Side-chain swaps in an antibody Fv against methionine--tRNA ligase

The target is methionine--tRNA ligase from the Patescibacteria group, possibly a single domain of it.

Target sequence: MTIKQKPNVSYDDFLKLDLRVGTIVSADDLENSNKLIKMIVDDGGDKRQIIAGIKKQYKVEDLVGKQVVFIANLEPREIAGLVSNGMILASHTGDDLPVVLIPERAVPDGSQIS

Starting Fv, with VH and VL each numbered sequentially: VH: EVQLQQSGPELVQPGASVKISCKTSGYTFTDQYMHWVKQSHGKSLEWIGGIDPDDGGASYKQSFKDKATLTVDKSSSTAYMELNSLTSEDSAVYYCATSLFGYWGQGTLVTVSA VL: DILLTQSPAILSVSPGERVSFSCRASQSLSNYFHWFQQRINGSPRLLIEYVNKLRSGIPSRFSGSGSGTDFTLTINSVESEDIADYYCQQDLGTVRTFGSGTKLEIK

Predicted structure:
């Protein structure tokens, strides 16, 4: 099945995205949610809170220590009453089946992605 | 152009209930968490709770859990706060505010006559 | 709940002076810490988000600094329109809390 390509973007538009590698240093199930996990992601300089709907695919204990790809400069949002700064990138195959993106091998936290 | 228009002042007797409205415009109502804040005369701001307008999920500061009820009406882009069993200690200005407290309503004065 | 302690309760300064507002948290906040202004008869207004990021439309004489549990708002040359109450606020968890406020007066 062919997925229709989105319109072209400029290279300058792509450069606006601050995509980085960070390590999940803590993860907690959110009470009263069957989809959301609260994570603290360390990018070698900052630790930030990111809320993501990956609970069906991941246990909290399997997330701590994992390097992930995330966007650092997404505007903050409040999700389940918590502030979320940034977004972990994941593939989506069908509903509710996200798979997080990781570097193929370990790299320094804060590594830029291009 | 984001605007939060609150209902007008209320003068009520002890034991009564009051329902304050917060009508929004200039943004997509269901995209932003809605907060409610109490300010007693000459005193600081006190967070009451917040509500996700998309699913109606609300959270409350423990001291307001039995005092306040937060609801929304998506069709009118309006948030509501009901205060029950009013006493003189509930006399205050009440504010609604958007996600991250980025925009505030003008405040609603509630006066509970002794 | 995370307690925010503002000091002093009142600052009285002359026009053109530099003034600093202090806020201390009962636990580390990282950068989940913000400053608000409330003029007389007005609603609160977000001034500075995430410790030191000036909100669009706020004059550059305002700045924020600090980390962990100690945070400072600074006005580098006070103007008459700055007469207001100033509040710190944290949003590290689901329960938001505000400081008790510092009133700025011009003598």
């Amino acid at each position: 099945m062919t997925i229709k390509q989105k319109p072209n973007v400029s290279y300058d538009d792509f450069l606006k995205l601050d995509l980085r590698v960070g390590t999940i240093v803590s993860a907690d199930d959110l009470e009263n949610s069957n989809k959301l996990i609260k994570m603290i992601v360390d990018d070698g300089g900052d630790k930030r809170q990111i809320i993501a709907g990956i609970k069906k695919q991941y246990k909290v204990e399997d997330l701590v220590g994992k390097q992930v790809v995330f966007i650092a400069n997404l505007e903050p949002r409040e999700i389940a009453g918590l502030v979320s700064n940034g977004m972990i990138l994941a593939s989506h195959t069908g509903d509710d089946l996200p798979v997080v993106l990781i570097p193929e091998r370990a790299v320094p936290d804060g590594s830029q992605i291009s | 152009e984001v605007q939060l228009q609150q209902s007008g002042p209320e003068l009520v007797q002890p034991g009564a209930s009051v329902k304050i409205s917060c009508k929004t415009s200039g943004y997509t109502f269901t995209d932003q968490y809605m907060h409610w804040v109490k300010q007693s005369h000459g005193k600081s701001l006190e967070w009451i709770g917040g509500i996700d307008p998309d699913d109606g999920g609300a959270s409350y500061k423990q001291s307001f859990k039995d005092k306040a009820t937060l609801t929304v009406d998506k069709s009118s882009s309006t948030a509501y706060m009901e205060l029950n069993s009013l006493t003189s200690e509930d006399s205050a200005v009440y504010y609604c505010a958007t996600s991250l407290f980025g925009y505030w309503g003008q405040g609603t004065l509630v006066t509970v006559s002794a | 709940d995370i307690l925010l302690t503002q000091s002093p309760a009142i600052l009285s300064v002359s026009p053109g002076e530099r003034v600093s507002f202090s806020c201390r948290a009962s636990q580390s906040l990282s950068n989940y810490f913000h400053w608000f202004q409330q003029r007389i008869n007005g609603s609160p207004r977000l001034l500075i988000e995430y410790v030191n990021k000036l909100r669009s439309g706020i004059p550059s004489r305002f700045s924020g600094s600090g980390s962990g549990t100690d945070f400072t708002l600074t006005i580098n040359s006070v103007e008459s329109e700055d007469i207001a109450d100033y509040y710190c606020q944290q949003d590290l968890g689901t329960v938001r809390t505000f400081g008790s406020g510092t009133k700025l007066e011009i003598k």

All structures and binding effects described here were computed, and none was measured.

1. VL D91->I + VL G93->D. In CDR-L3, D91 lay against target V83, while G93 only grazed target G81 and L82. Once these swaps were introduced, the Fv became a weaker predicted binder than the starting design, which was kept. The variant could not be placed reliably on the target, so there were no contacts to explain the loss.

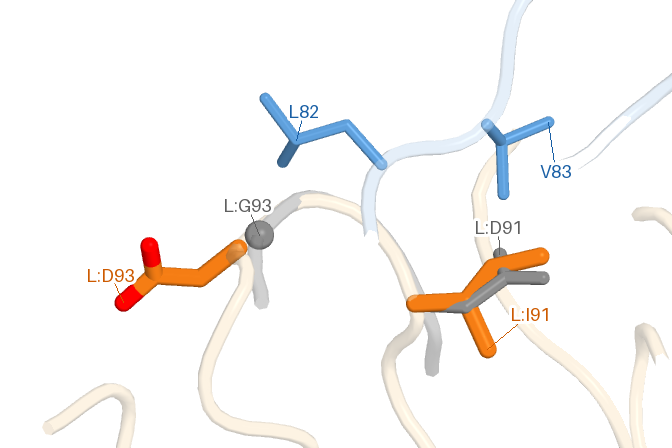
VL D91->I + VL G93->D beside target L82 and V83, with old side chains gray, new ones orange and target residues blue. In every panel, a dashed line is a polar contact in that particular model; a bond that most other predictions lack is treated as absent in the text.

2. VL Y50->S + VL G93->K. Y50, in CDR-L2, rested on target P76 and N85 and hydrogen-bonded to N85; G93 was at the fringe of the site. The predicted outcome, compared with the starting design, was a loss. The binding geometry came out uncertain. Serine probably could not fill the ring's space, though the lysine may also have contributed.

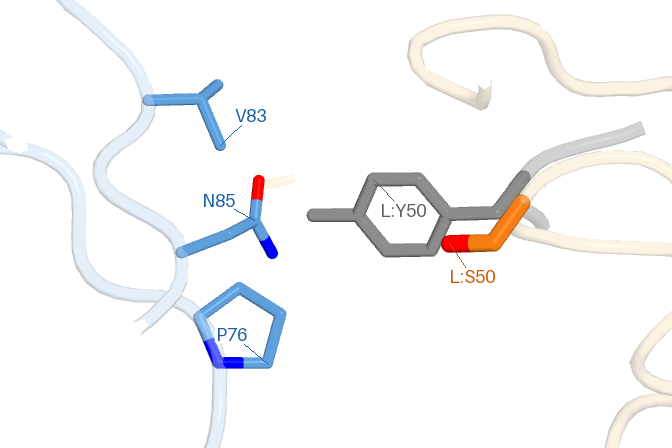
VL Y50->S with target P76, V83 and N85.

3. VH Y33->H + VL L92->S. The ring of Y33, in CDR-H1, covered target E78 and G81, whereas L92 just brushed target Q49. Modelled binding under these swaps was severely impaired, and no dependable complex emerged. Y33 had the more substantial contact, so its replacement by a smaller, more polar ring was the likelier cause.

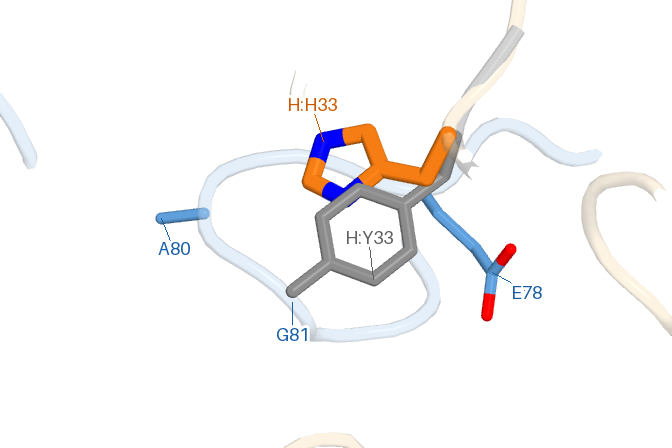
VH Y33->H, overlaid on the earlier design's pose, with target E78, A80 and G81.

4. VL S30->F + VL R96->K. S30, in CDR-L1, hardly reached target K47. R96, in CDR-L3, formed a salt bridge with target E78 and a hydrogen bond to the target G81 backbone. Predicted affinity after these swaps was greatly improved, making this the best design so far. K96 retained both of the arginine's interactions, while F30 settled against target I40 and K47. The new packing was the likelier source of the gain, since a phenyl ring suits both an isoleucine and the hydrocarbon stem of a lysine.

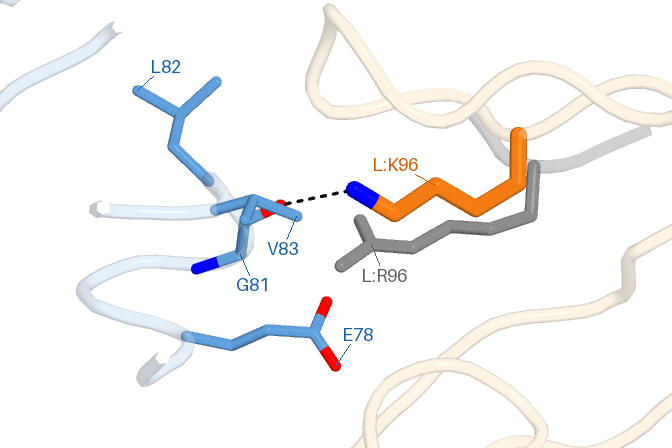
VL R96->K with target E78, G81, L82 and V83.

5. VL N31->D + VL Y50->N + VL D91->E. N31 skimmed target K47, Y50 hydrogen-bonded to target N85, and D91 leaned on target V83. In the model, this variant seemed to bind less strongly than the best design so far. D31 remained peripheral, N50 made no stable contact, and VL Y32 stopped packing against target N85. E91 still met V83 but brought its negative charge near target E78. Repulsion and the weakened hold on N85 were both plausible costs.

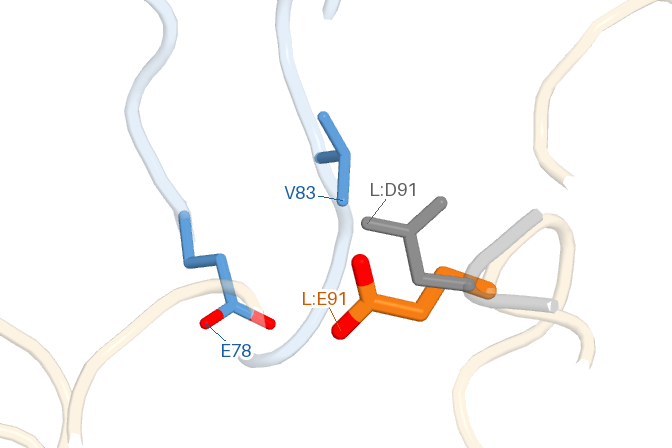
VL D91->E with target E78 and V83.

6. VH S99->G + VL G93->D. S99, in CDR-H3, hydrogen-bonded to target E78, and G93 made only glancing contact with target G81 and L82. With these swaps, the Fv became a tighter predicted binder and the best design so far. The contacts did not explain why. G99 scarcely met E78, D93 stayed marginal, and VL K96 lost its salt bridge to E78. The same D93 had been part of the unfavorable variant 1, so it could not be credited on its own.

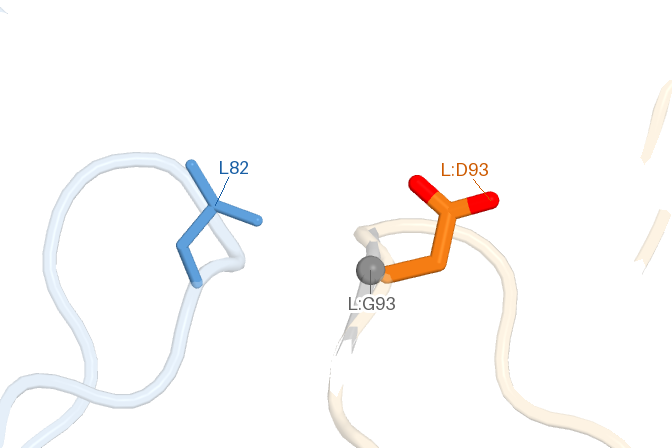
VL G93->D next to target L82.

7. VH Y33->K + VL T94->Y. Y33 lay over target E78 and G81 and by now also hydrogen-bonded to the G81 backbone. T94, in CDR-L3, touched target L82. Against the best design so far, the computed outcome was a large loss. K33 kept contact with E78 but gave up G81, while Y94 lay against G81 and L82. A positive charge near E78 apparently did not substitute for a flat ring, although the added bulk at VL 94 may have hurt too.

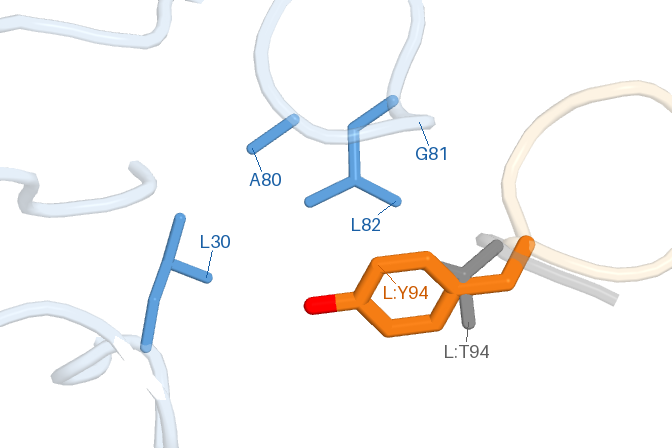
VL T94->Y with target L30, A80, G81 and L82.

8. VL Y32->W + VL T94->S. Y32, in CDR-L1, nestled against target Q49, V83 and N85, hydrogen-bonding to N85 and the Q49 backbone. T94 rested on target L82. Predicted binding was badly impaired, and the variant found no trustworthy placement. Tryptophan is larger and lacks tyrosine's hydroxyl, so it probably fitted this closely bonded spot poorly. Serine also removed a methyl group that may have served against L82.

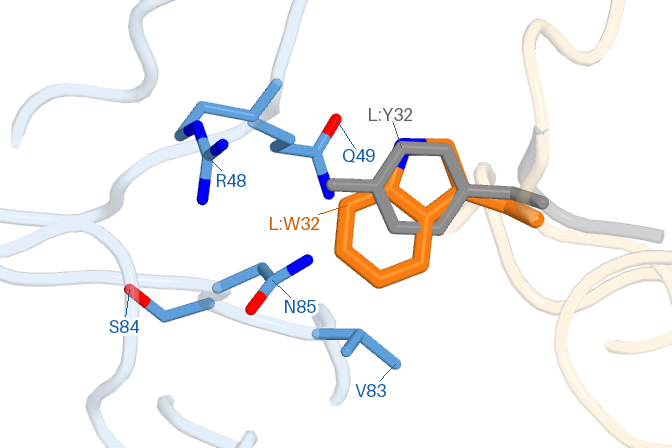
VL Y32->W with target R48, Q49, V83, S84 and N85.

9. VL F30->Y + VL T94->H. F30 sat against target I40 and K47, and T94 against target L82. Computed affinity after these swaps was essentially unchanged, so the best design so far stayed in place. Y30 made the same contacts as phenylalanine, suggesting that its hydroxyl mattered little. H94 kept L82 and added a hydrogen bond to the target A80 backbone, without a net benefit for the pair.

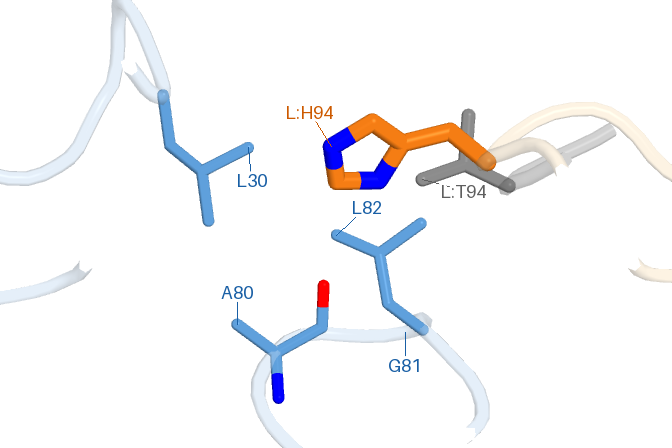
VL T94->H with target L30, A80, G81 and L82.

10. VH Y33->S + VL Y50->L. Y33 covered target E78 and G81 and bonded to the G81 backbone; Y50 both packed against and hydrogen-bonded to target N85. This variant appeared in the prediction to bind far less strongly than the best design so far. Its position on the target was unresolved. Removing aromatic rings from two parts of the interface probably cost too much surface, but their shares could not be separated.

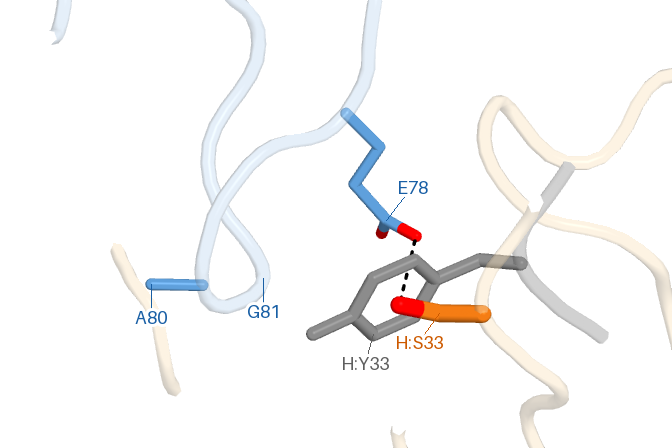
VH Y33->S with target E78, A80 and G81.

11. VH Y33->E + VH G99->S + VL K96->S. Y33 held target E78 and G81, G99 grazed E78, and K96 hydrogen-bonded to the G81 backbone. Once all three swaps were in, the Fv became a much weaker predicted binder, with no credible docking arrangement. Trading a ring for an acid beside target E78, while also removing a nearby lysine, would be expected to make the site unwelcoming to that glutamate.

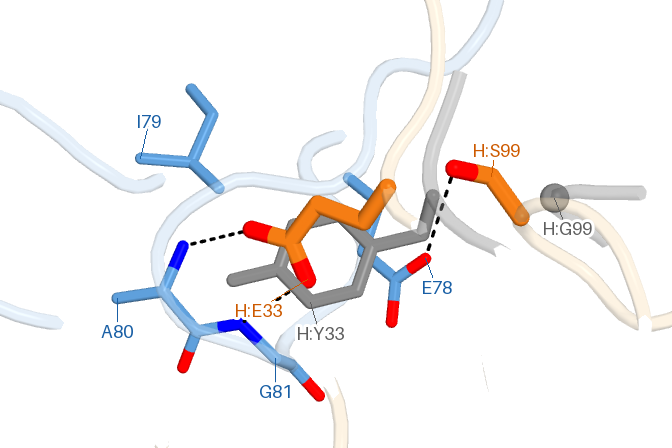
VH Y33->E + VH G99->S with target E78, I79, A80 and G81.

12. VH Y33->F + VL L92->I. Y33 contacted target E78 and G81, including the hydrogen bond to G81, and the L92 backbone bonded to target Q49. Relative to the best design so far, the predicted outcome was a wash, and neither swap was kept. F33 preserved the packing without the hydrogen bond, and I92 preserved the backbone interaction. Together with the H, K, S and E variants, this suggested that the six-membered ring mattered more at VH 33 than the hydroxyl.

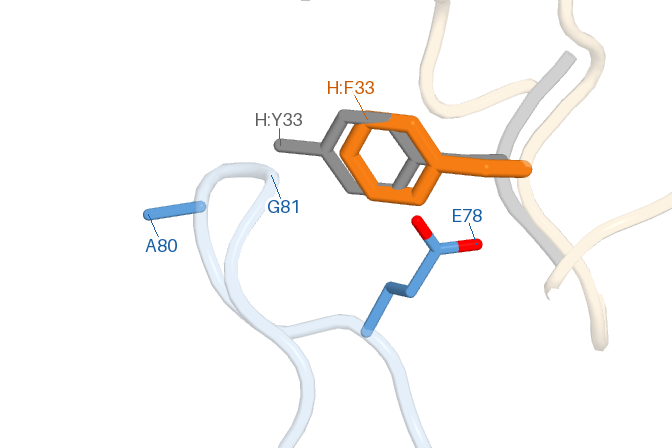
VH Y33->F with target E78, A80 and G81.

13. VH L100->E + VL D93->S. L100, in CDR-H3, fitted against target P76, E78 and V83, with a backbone hydrogen bond to E78. D93 lay at the edge of target G81 and L82. Modelled binding under these swaps was impaired. E100 kept only the P76 packing and put like charge near E78, while S93 remained marginal. VL K96 regained its salt bridge to E78, but that apparently did not offset placing an acid on a partly nonpolar patch beside a glutamate.

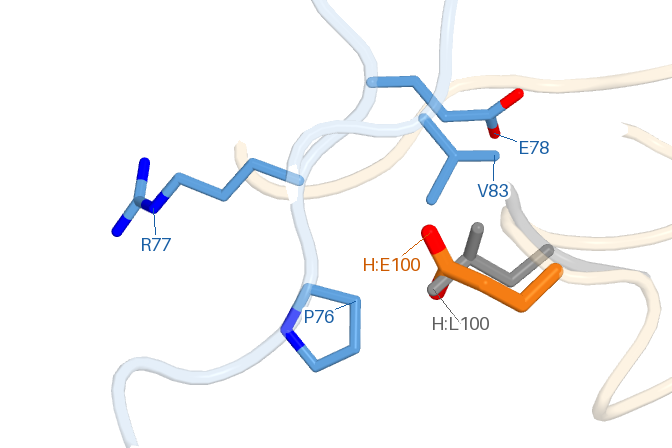
VH L100->E with target P76, R77, E78 and V83.

14. VH L100->I + VL D91->I + VL T94->R. L100 contacted target P76, E78 and V83 and bonded to E78 through its backbone; D91 touched target V83, and T94 target L82. Predicted affinity was improved, and this became the best design so far. I100 lost the backbone bond but extended its packing to target R77. I91 offered V83 a nonpolar partner and removed an acid from the neighborhood of E78. R94 left L82 to lie against target G81 and hydrogen-bond to the target A80 backbone. Any of these could have helped. Both swaps from variant 1 were now present, so their effect seemed to depend on the surrounding residues.

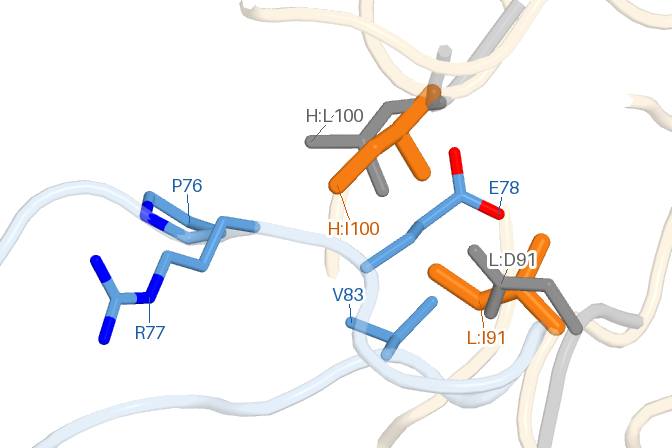
VH L100->I + VL D91->I with target P76, R77, E78 and V83.

15. VL F30->L + VL Y50->F. F30 lay on target I40 and K47, and Y50 touched and hydrogen-bonded to target N85. The variant was predicted to bind about as strongly as the best design so far, which was retained. VL L30 kept I40 but not K47. F50 exchanged N85 for target P76 and V83, and VL Y32 lost contact with target R48. The ring's new nonpolar contacts may have compensated, an option the smaller S, N and L at VL 50 had perhaps lacked.

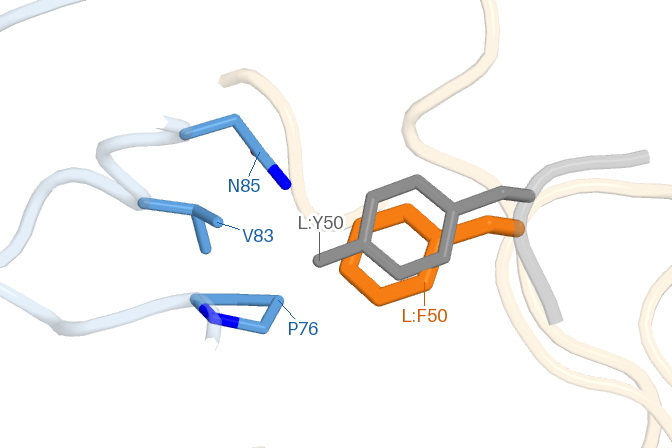
VL Y50->F with target P76, V83 and N85.

16. VL F30->S + VL R94->I. F30 covered target I40 and K47, while R94 lay along target G81 and bonded to the target A80 backbone. With these swaps, the Fv became a far weaker binder in the model. S30 only brushed K47, I94 touched target L82 instead of A80 and G81, and VL L92 lost its backbone bond to target Q49. The result fitted variant 4 in suggesting a need for bulk at VL 30, though losing the arginine may also have counted.

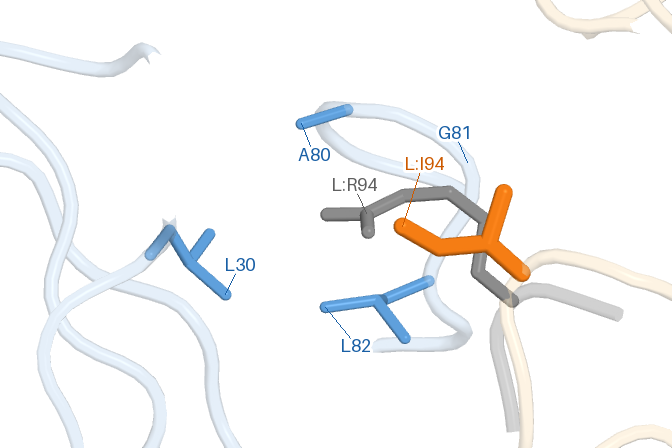
VL R94->I with target L30, A80, G81 and L82.

17. VH I100->Y + VL R94->K. I100 sat against target P76, R77, E78 and V83, and R94 engaged target A80 and G81. The predicted outcome against the best design so far was a heavy loss. Y100 kept that packing and even added hydrogen bonds to the backbone of target P76, R77 and E78. However, K94 touched target G81 and L82 without bonding to A80, and VL Y50 lost its hold on target N85. The larger ring may have shifted the fit, so that local gains came at a cost elsewhere.

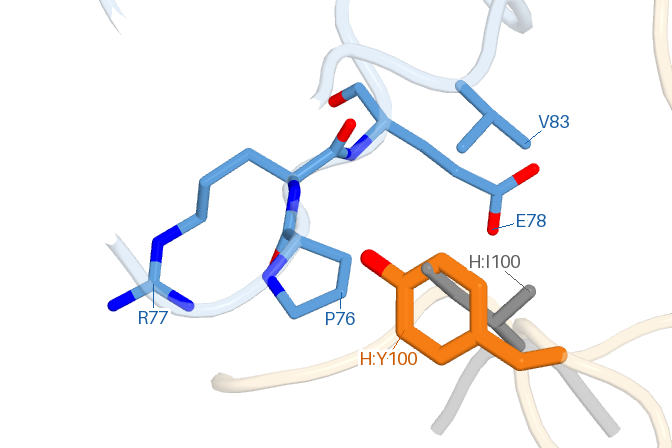
VH I100->Y with target P76, R77, E78 and V83.

The best design overall was variant 14, with a confidently modelled interface and much stronger predicted binding than the start. It carried VH S99->G + VH L100->I + VL S30->F + VL D91->I + VL G93->D + VL T94->R + VL R96->K.

Final sequence: VH: EVQLQQSGPELVQPGASVKISCKTSGYTFTDQYMHWVKQSHGKSLEWIGGIDPDDGGASYKQSFKDKATLTVDKSSSTAYMELNSLTSEDSAVYYCATGIFGYWGQGTLVTVSA VL: DILLTQSPAILSVSPGERVSFSCRASQSLFNYFHWFQQRINGSPRLLIEYVNKLRSGIPSRFSGSGSGTDFTLTINSVESEDIADYYCQQILDRVKTFGSGTKLEIK

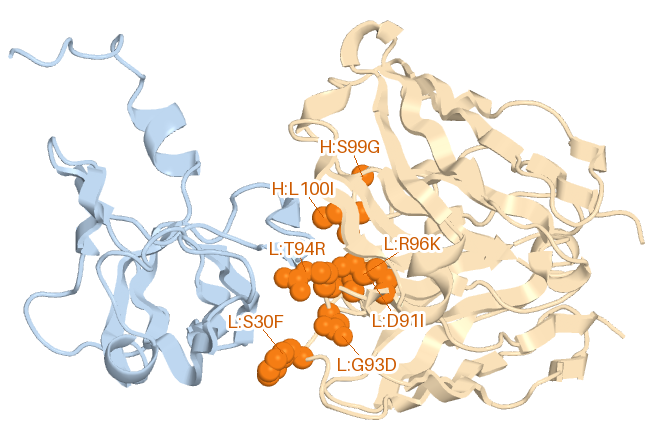
The final complex, with the target pale blue, the Fv pale orange and side chains that differ from the start as orange spheres.

Most swaps were tested in combination, so the preferences at single positions remain inferences. Around target E78 and G81, the predictions favored Y or F at VH 33, with VH H35, which was never varied, hydrogen-bonding to E78. They also favored hydrogen-bond donors facing the target backbone: VL K96 toward G81 and VL R94 toward A80, where histidine was tolerated too. A salt bridge to E78 appeared dispensable.

Elsewhere, the predictions favored a bulky hydrophobic residue (F, Y or L) at VL 30 against target I40, and aliphatic side chains at VH 100 and VL 91 against target V83. They supported keeping tyrosine at VL 32 for target Q49 and N85, and Y or F at VL 50. The changes to avoid, on this computed evidence, were new glutamates near target E78, loss of the six-membered ring at VH 33 or VL 50, serine at VL 30, and oversized side chains at VL 32 or VH 100.